How can a binder hold a surface where greasy side chains lie among hydroxyls, charges and exposed backbone? Covering the nonpolar groups releases water, but every polar group buried along with them needs a new partner. This is the problem posed by our site on the probable chemoreceptor glutamine deamidase CheD, a bacterial protein. All structures and binding outcomes here come from computation, and none has been measured.

Target sequence: MERVVTISDYAVSADPAETLVTYSLGSCLGLALHDPVAGVAGLLHAMMPLSSANKDKAAENPAMYVDTGAQALLQKLFDQGASRANLTAKVAGAASQLDADGLFRIGERNYAVVRKVLWKNGILIAAEDVGGSVSRTLYLDVETGRTLIKSEGTVRDL

Starting minibinder, 72 residues: LFEGLSPGERREAERRLDIKQALQGFQQFIEQLQALVELYEDQGNARLARIGKRFLAETKRRSAAYRRRVFQ

Computed backbone of the complex, before any changes:
Amino acid sequence: MERVVTISDYAVSADPAETLVTYSLGSCLGLALHDPVAGVAGLLHAMMPLSSANKDKAAENPAMYVDTGAQALLQKLFDQGASRANLTAKVAGAASQLDADGLFRIGERNYAVVRKVLWKNGILIAAEDVGGSVSRTLYLDVETGRTLIKSEGTVRDL
Amino acid sequence: LFEGLSPGERREAERRLDIKQALQGFQQFIEQLQALVELYEDQGNARLARIGKRFLAETKRRSAAYRRRVFQ
């Protein structure tokens, strides 16, 4: 059973029958977190890198920004029994496919911010599929933590 | 969704999903550009704000053209 995470949103699930999915990761940042001991998973689809760009909007919707969105996702997972020692992190997206000449560099900045958030929490990135110029769909199985990327008509494990 | 779908019905369902995902991609970039324009205006960076507004207008036009093409 698929549960969709839309842009500027996150979800946490402990339902072993659910798969979390987020579509159309262009320059947006997809963060998949799984704790196999607590049996809980979370998925974030964040749009912009830093909440300092608009503190009012970040207060209204922390998931719009990678810094506040990643921290909100982590906190929700901790509230459900996850621990830093058990969390597996996987990252996808952060492409530059619609940023001609690299004028805005949204994807590059999103990736840099999520790395900093995870590093500050002592969480290593187990796998990533970032950058380039393709759109990605990211799937996260709640029971197993199996993570799939669909891009350009093909599906692979991350 | 429906395992009993004919080949033609499956092709149409896949087409509808592809269209939905493409529209989501346009909307995502529109929202990112809106946020960038606001940021550059707050910083007093008129040059980048103006460039962002042009990208925003062009992306909206491309989205509208795509909609006309796929829903005619």

The binder meets CheD mainly through its first helix, with some help from the second. Each variant is built from the best design so far and compared with it.

Problem: What happens when binder Gln28, in the first helix, changes to Val?

Solution: The modelled interface improves greatly, and Val28 is carried forward. Gln28 lies against target Ile7 and Cys28 and hydrogen bonds to His45 and the Ser24 backbone. Valine gives up those bonds and only grazes target Ile7, Cys28 and Met47, while binder Gln24 settles against Ile7 and Ser24, and binder Phe26 against Leu98. A shorter side chain here may let the helix seat better.

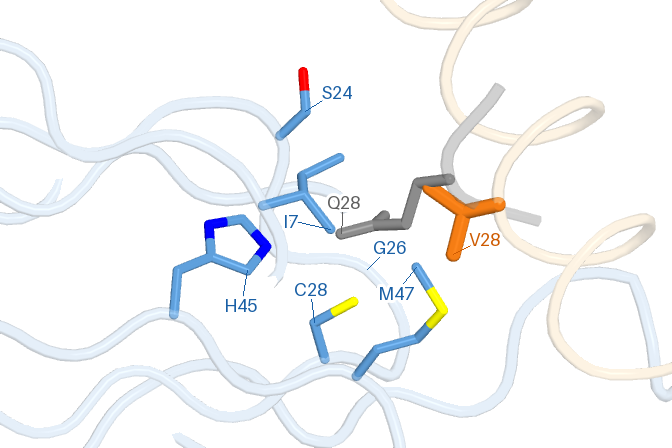
Gln28 to Val, with the old side chain gray, the new one orange, and target residues including Ile7, Cys28 and His45 blue. Only one of the repeated predictions is pictured each time, with dashes for its possible hydrogen bonds; only those that persist from model to model count as bonds in the text.

Problem: What follows from binder Gly25 to Glu in the first helix, with Arg62 to Phe in the second?

Solution: The pair is predicted to be strongly deleterious. Both original residues brush target Leu98. Glu25 meets target Ser24 and hydrogen bonds to Ser135, while Phe62 finds no lasting partner. These contacts do not explain the loss.

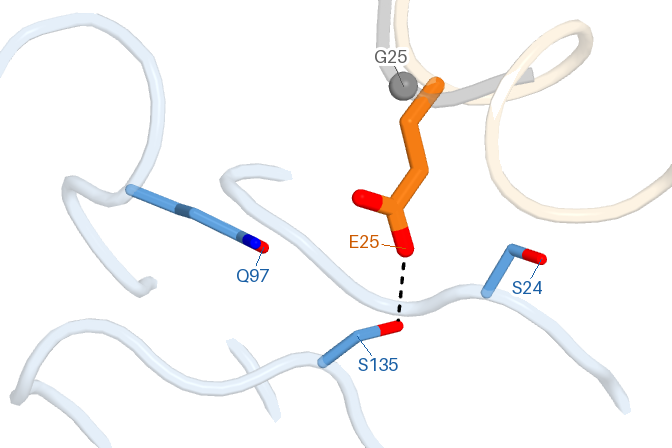
Gly25 to Glu, with target Ser24, Gln97 and Ser135.

Problem: How does the design respond to binder Gln24 to Tyr, in the first helix?

Solution: The modelled interface deteriorates sharply. Gln24 rests on target Ile7 and Ser24 and hydrogen bonds to the serine, whereas tyrosine leans on target Tyr23. In this setting, an aromatic contact apparently cannot replace what the amide supplies.

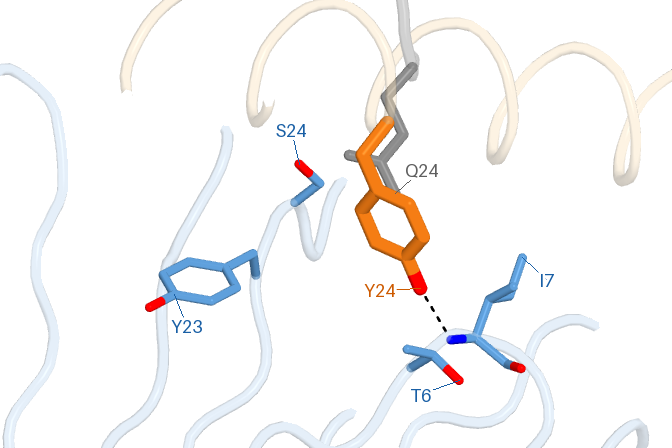
Gln24 to Tyr, with target Ile7, Tyr23 and Ser24.

Problem: Farther along that helix, what does binder Leu36 to Arg do?

Solution: It is predicted to be highly deleterious. Leu36 nestles among target Met48, Phe104 and Ile106, and with arginine the binder can no longer be placed reliably. The likely cause is the cost of putting a long, charged side chain into a nonpolar patch.

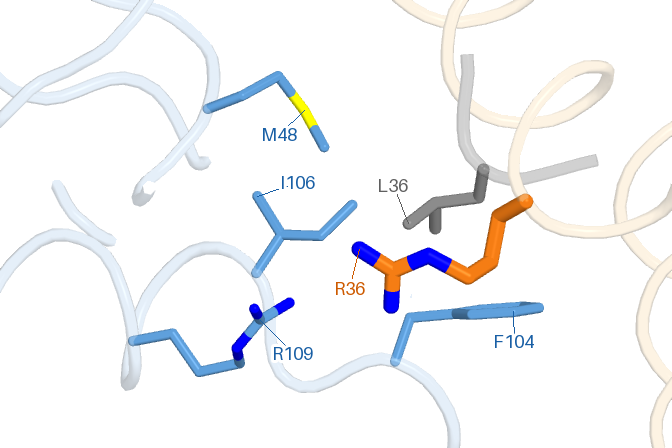
Leu36 to Arg, with target Met48, Phe104, Ile106 and Arg109.

Problem: What if two first-helix side chains are shortened, binder Glu38 to Asp and Leu39 to Ser?

Solution: The modelled interface deteriorates. Asp38 loses the glutamate's faint contact with target Asn54, and Ser39 scarcely reaches target Ala53, which leucine covers. Lost nonpolar contact is a plausible cause, though the two effects cannot be separated.

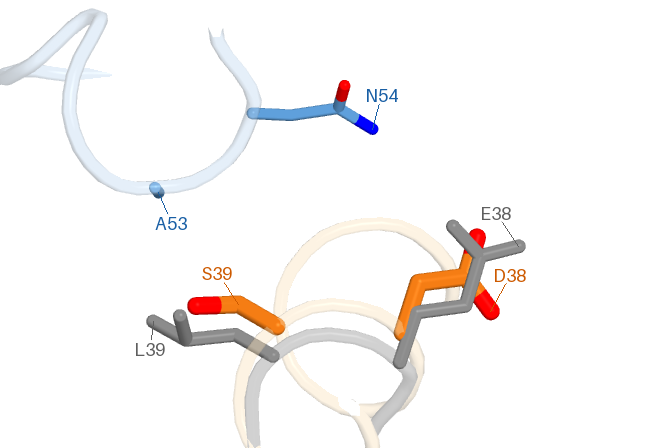
Glu38 to Asp and Leu39 to Ser, with target Ala53 and Asn54.

Problem: How does binder Leu36 to Phe fare?

Solution: This substitution is predicted to be strongly deleterious. The ring touches the same target residues as leucine, Met48, Phe104 and Ile106, so the partners alone do not explain it. The patch may prefer a compact, branched shape to a broad, flat one.

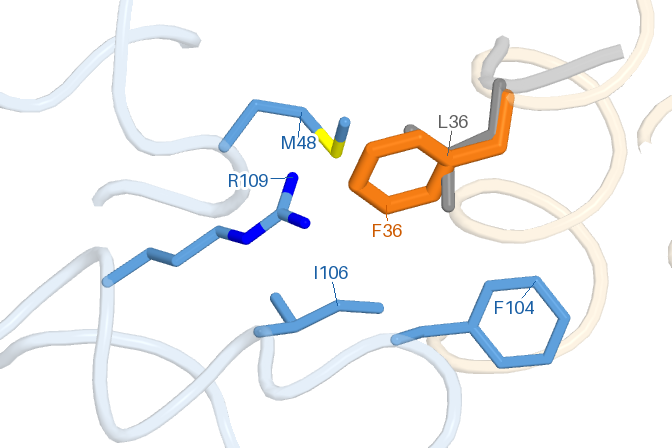
Leu36 to Phe, with target Met48, Phe104 and Ile106.

Problem: What comes of pairing binder Gln24 to Tyr with Gly52 to Ala, in the second helix?

Solution: The modelled interface deteriorates greatly. Tyr24 contacts target Thr6, Tyr23 and Ser24, trading the hydrogen bond to Ser24 for one to the Ile7 backbone. Ala52 presses on target Phe104, which glycine only skims. Elsewhere, binder Phe26, Phe29 and Phe55 lose touch with target Leu98, Asp99 and Leu103, respectively, which may outweigh the gains.

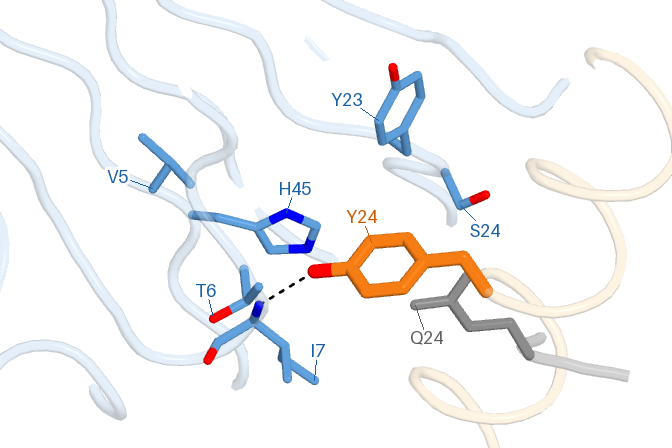
Gln24 to Tyr, with target Thr6, Ile7, Tyr23 and Ser24.

Problem: What about binder Gln21 to Glu and Gly25 to His, a turn apart on the first helix?

Solution: The pair is predicted to be beneficial, and both substitutions are kept. Before, Gln21 only brushes target Ser24 and Thr137, and Gly25 brushes Leu98. Now both new residues lie against target Ser24 and Ser135, with Glu21 hydrogen bonding to each serine and His25 to Ser135. Binder Gln24 switches its bonding to the backbone of target Tyr23 and Ser24. Carboxylate and imidazole are good partners for hydroxyls, which probably helps, although neither substitution can be credited alone.

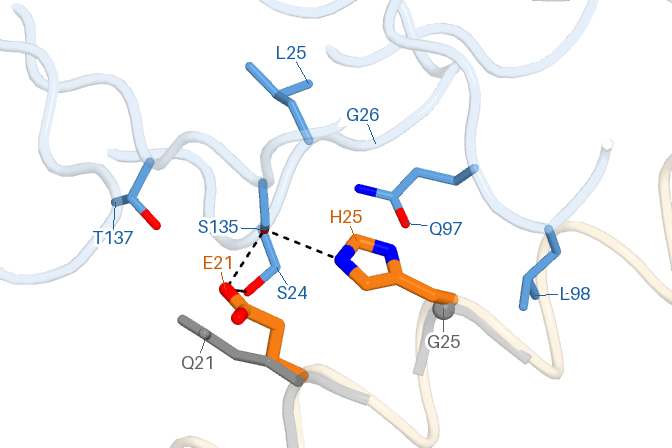
Gln21 to Glu and Gly25 to His, with target Ser24, Leu98, Ser135 and Thr137.

Problem: What results from binder Phe29 to Arg in the first helix and Ile51 to Val in the second?

Solution: The modelled interface deteriorates severely. Phe29 lies across target Leu98, Asp99 and Phe104, whereas arginine contacts Gln97 instead. Val51 meets target Phe104 more closely than isoleucine does, but the binder shifts and its Glu21 loses both serine hydrogen bonds. Removing the ring from its largely nonpolar neighbors may be responsible.

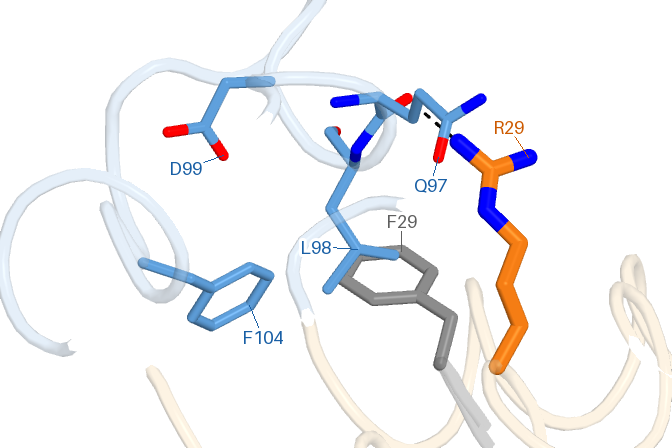
Phe29 to Arg, with target Gln97, Leu98, Asp99 and Phe104.

Problem: How do binder Leu33 to Phe and Arg62 to Lys, one on each helix, affect the design?

Solution: Together they are predicted to be highly deleterious. Leu33 sits against target Phe104 and Arg62 grazes Leu98, but the variant has no dependable placement from which to read new contacts. Crowding by the larger ring is only a conjecture.

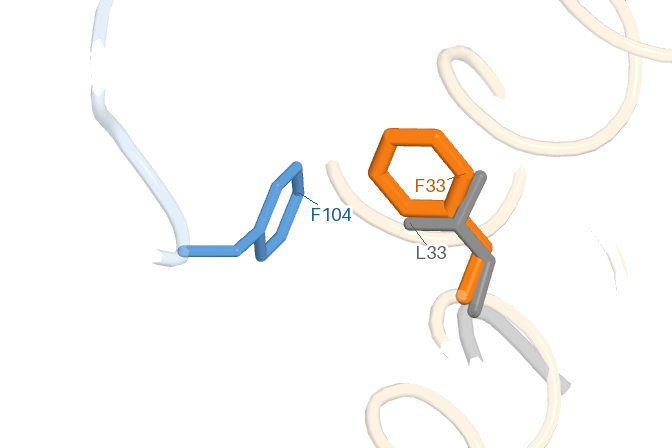
Leu33 to Phe beside target Phe104, with the variant laid onto the earlier design's pose.

Problem: What happens with two new rings on the binder, Leu36 to Phe and Gly52 to Tyr?

Solution: The modelled interface deteriorates greatly. Phe36 keeps target Met48 and Ile106 but exchanges Phe104 for Pro49. Tyr52 covers target Phe104, which glycine hardly reaches, and hydrogen bonds to Arg109, while binder Glu21 loses its bond to Ser24. Since Phe36 alone fares poorly, it probably contributes here too.

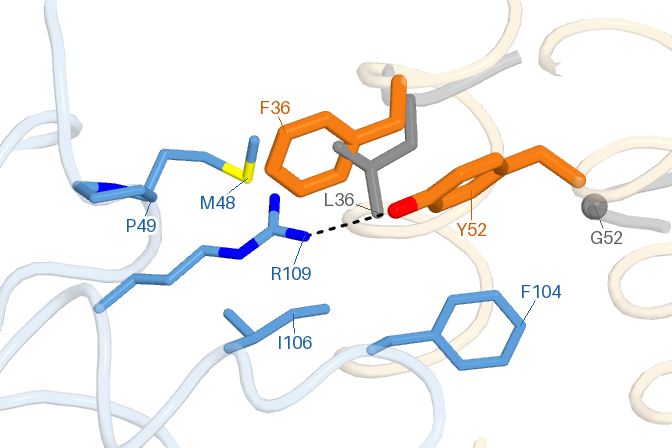
Leu36 to Phe and Gly52 to Tyr, with target Met48, Pro49, Phe104, Ile106 and Arg109.

Problem: What is the effect of binder Val28 to Asn with Leu33 to Tyr?

Solution: The variant is predicted to be strongly deleterious. Where valine touches target Cys28, Asn28 meets Ile7 and hydrogen bonds to the backbone of Tyr23 and Ser24. Binder position 33 leaves target Phe104 for Leu98. The binder moves, and its Glu21 trades its former serine bonds for a backbone hydrogen bond with target Ser24 and a salt bridge to Lys150. With gains and losses mixed, the contacts give no clear cause.

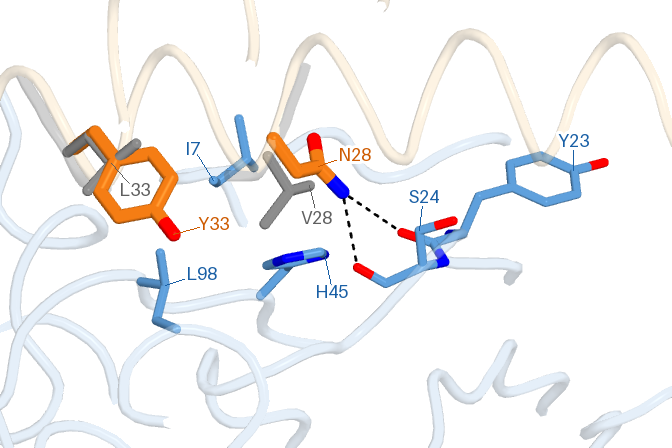
Val28 to Asn and Leu33 to Tyr near target Ile7, Tyr23, Ser24 and Leu98, with the old binder laid onto the new pose.

Problem: What does binder Phe29 to Arg do by itself?

Solution: The modelled interface deteriorates steeply. Arginine retains target Leu98 but loses Asp99 and Phe104, and binder Glu21 again loses its serine hydrogen bonds. This substitution thus does harm without Val51, suggesting that the ring helps position the helix even two turns away.

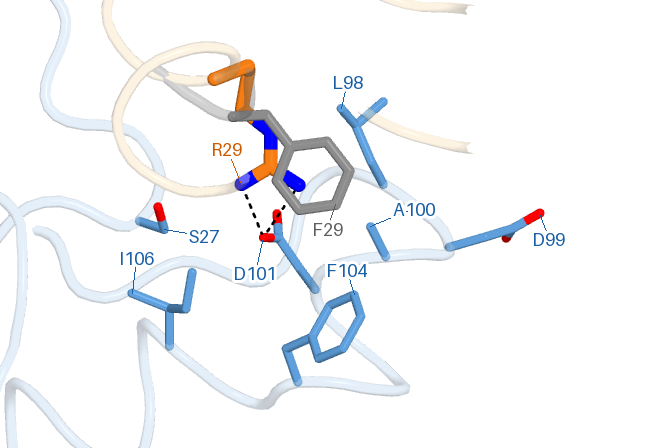
Phe29 to Arg, with target Leu98, Asp99, Phe104 and Ile106.

Problem: How does the binder take Glu21 to Arg with Phe26 to Ile, both in the first helix?

Solution: The combination is predicted to be very deleterious. Arg21 only skims target Ser24, forfeiting the hydrogen bonds to it and Ser135, and Ile26 barely reaches target Leu98, on which phenylalanine rests. Either the polar or the nonpolar loss could account for the result.

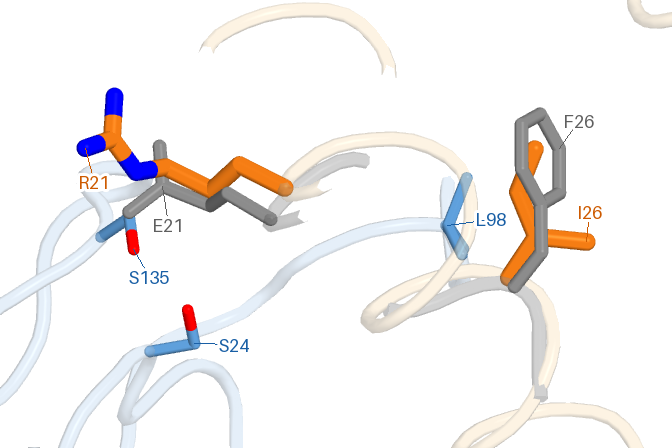
Glu21 to Arg and Phe26 to Ile, with target Ser24, Leu98 and Ser135.

Problem: And what of binder Glu21 to Lys with Phe29 to Met?

Solution: The modelled interface deteriorates greatly. Lys21 lies on target Tyr23 and has a backbone hydrogen bond with Ser24, but it loses Ser135 and brings its positive charge near Lys150. Met29 keeps only target Leu98 of the ring's partners. Charge repulsion and thinner packing may both contribute.

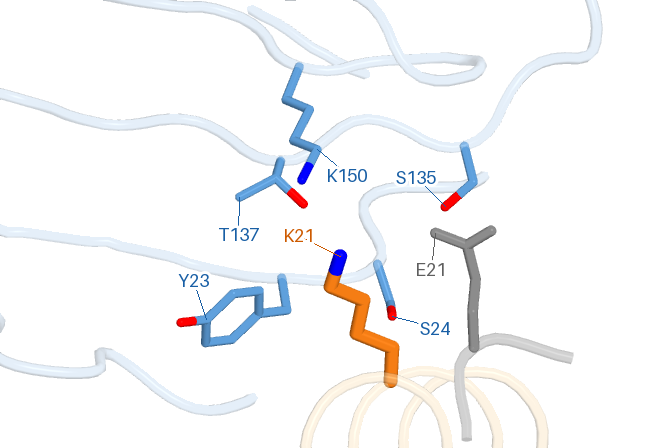
Glu21 to Lys, with target Tyr23, Ser24, Ser135 and Lys150.

Problem: What changes with binder Glu31 to Ala, in the first helix?

Solution: The substitution is predicted to be about neutral, and Glu31 stays. Both side chains touch target Met47, so the carboxylate seems to add little there.

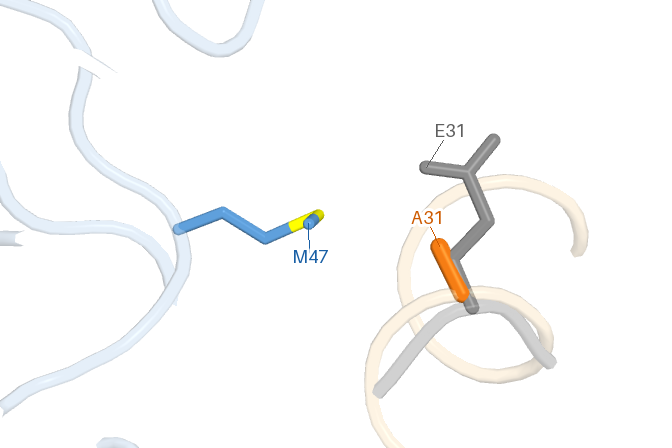
Glu31 to Ala, with target Met47.

Problem: What happens when binder Gln24 to Tyr is combined with Val28 to Asn?

Solution: The modelled interface improves, and both substitutions are carried forward. Asn28 leaves valine's contact with target Cys28 and takes over the role of binder Gln24, touching target Ile7 and hydrogen bonding to the backbone of Tyr23 and Ser24. Tyr24 rests against target Tyr23. The binder shifts, so its Glu21 loses the earlier serine bonds, while its Leu1 reaches target Tyr139 and Val155 and its Leu17 reaches Lys150.

Each substitution appears in earlier, much poorer variants. Perhaps tyrosine becomes useful once asparagine satisfies the target backbone, but the earlier Tyr24 variants also lack Glu21 and His25, so this cooperation remains an inference.

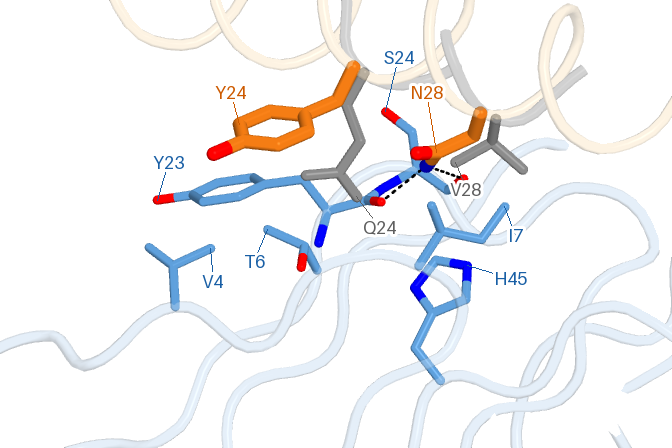
Gln24 to Tyr and Val28 to Asn near target Ile7, Tyr23 and Ser24, with the old binder laid onto the new pose.

Problem: What does binder Tyr40 to Phe do, late in the first helix?

Solution: The modelled interface is essentially unchanged, and Tyr40 is retained. Either ring lies against target Phe104, which suggests that the hydroxyl is dispensable.

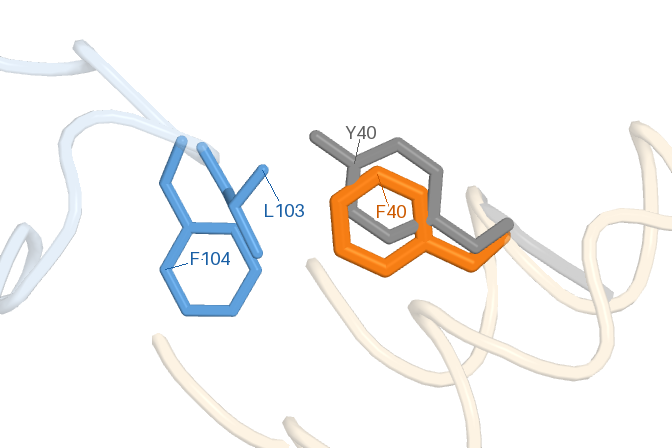
Tyr40 to Phe, with target Leu103 and Phe104.

The best design overall differs from the start by Gln21 to Glu, Gln24 to Tyr, Gly25 to His and Gln28 to Asn. Its interface is confidently modelled and is predicted to be far better than the starting one.

Final sequence: LFEGLSPGERREAERRLDIKEALYHFQNFIEQLQALVELYEDQGNARLARIGKRFLAETKRRSAAYRRRVFQ

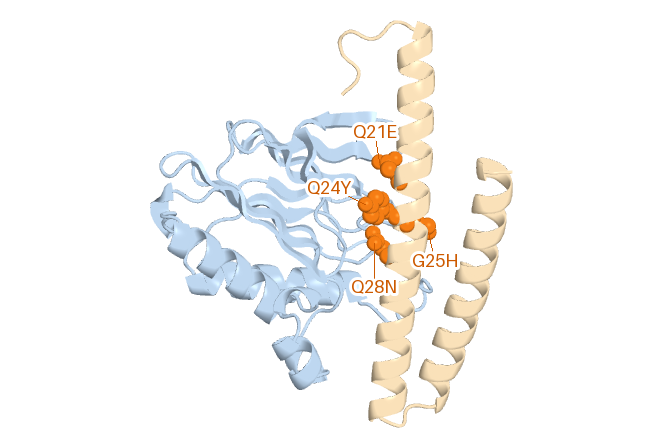
The whole final complex, with the target pale blue, the binder pale orange and the side chains that differ from the start as orange spheres.

What, then, does CheD want from a binder? On the nonpolar side of the site, the predictions favor binder Leu36 among target Met48, Phe104 and Ile106, and binder Phe29 and Leu33 against target Leu98. Binder Leu39 covers target Ala53, and either Tyr or Phe at position 40 serves against target Phe104.

On the polar side, they favor Glu21 together with His25, and Tyr24 together with Asn28. In the final model, Glu21 hydrogen bonds to target Thr137 and joins binder Asp18 in salt bridges to target Lys150. Tyr24 lies on target Tyr23, while the short amide of Asn28 bonds to the nearby backbone. Binder Gln32 hydrogen bonds to target Ser27 and the Met47 backbone, though no variant tests it, and binder Glu38 pairs with target Lys57. Position 31 tolerates alanine in the setting tested.

The predictions disfavor Arg or Phe at binder position 36, Arg at 29, and Tyr24 in the variants that keep Val28. Less certainly, because the evidence comes from paired substitutions, they also disfavor a positive charge at 21, aromatic rings at 33, and shorter side chains at 38 and 39. Overall, they favor preserving the shape of the nonpolar contacts and choosing neighboring polar residues together.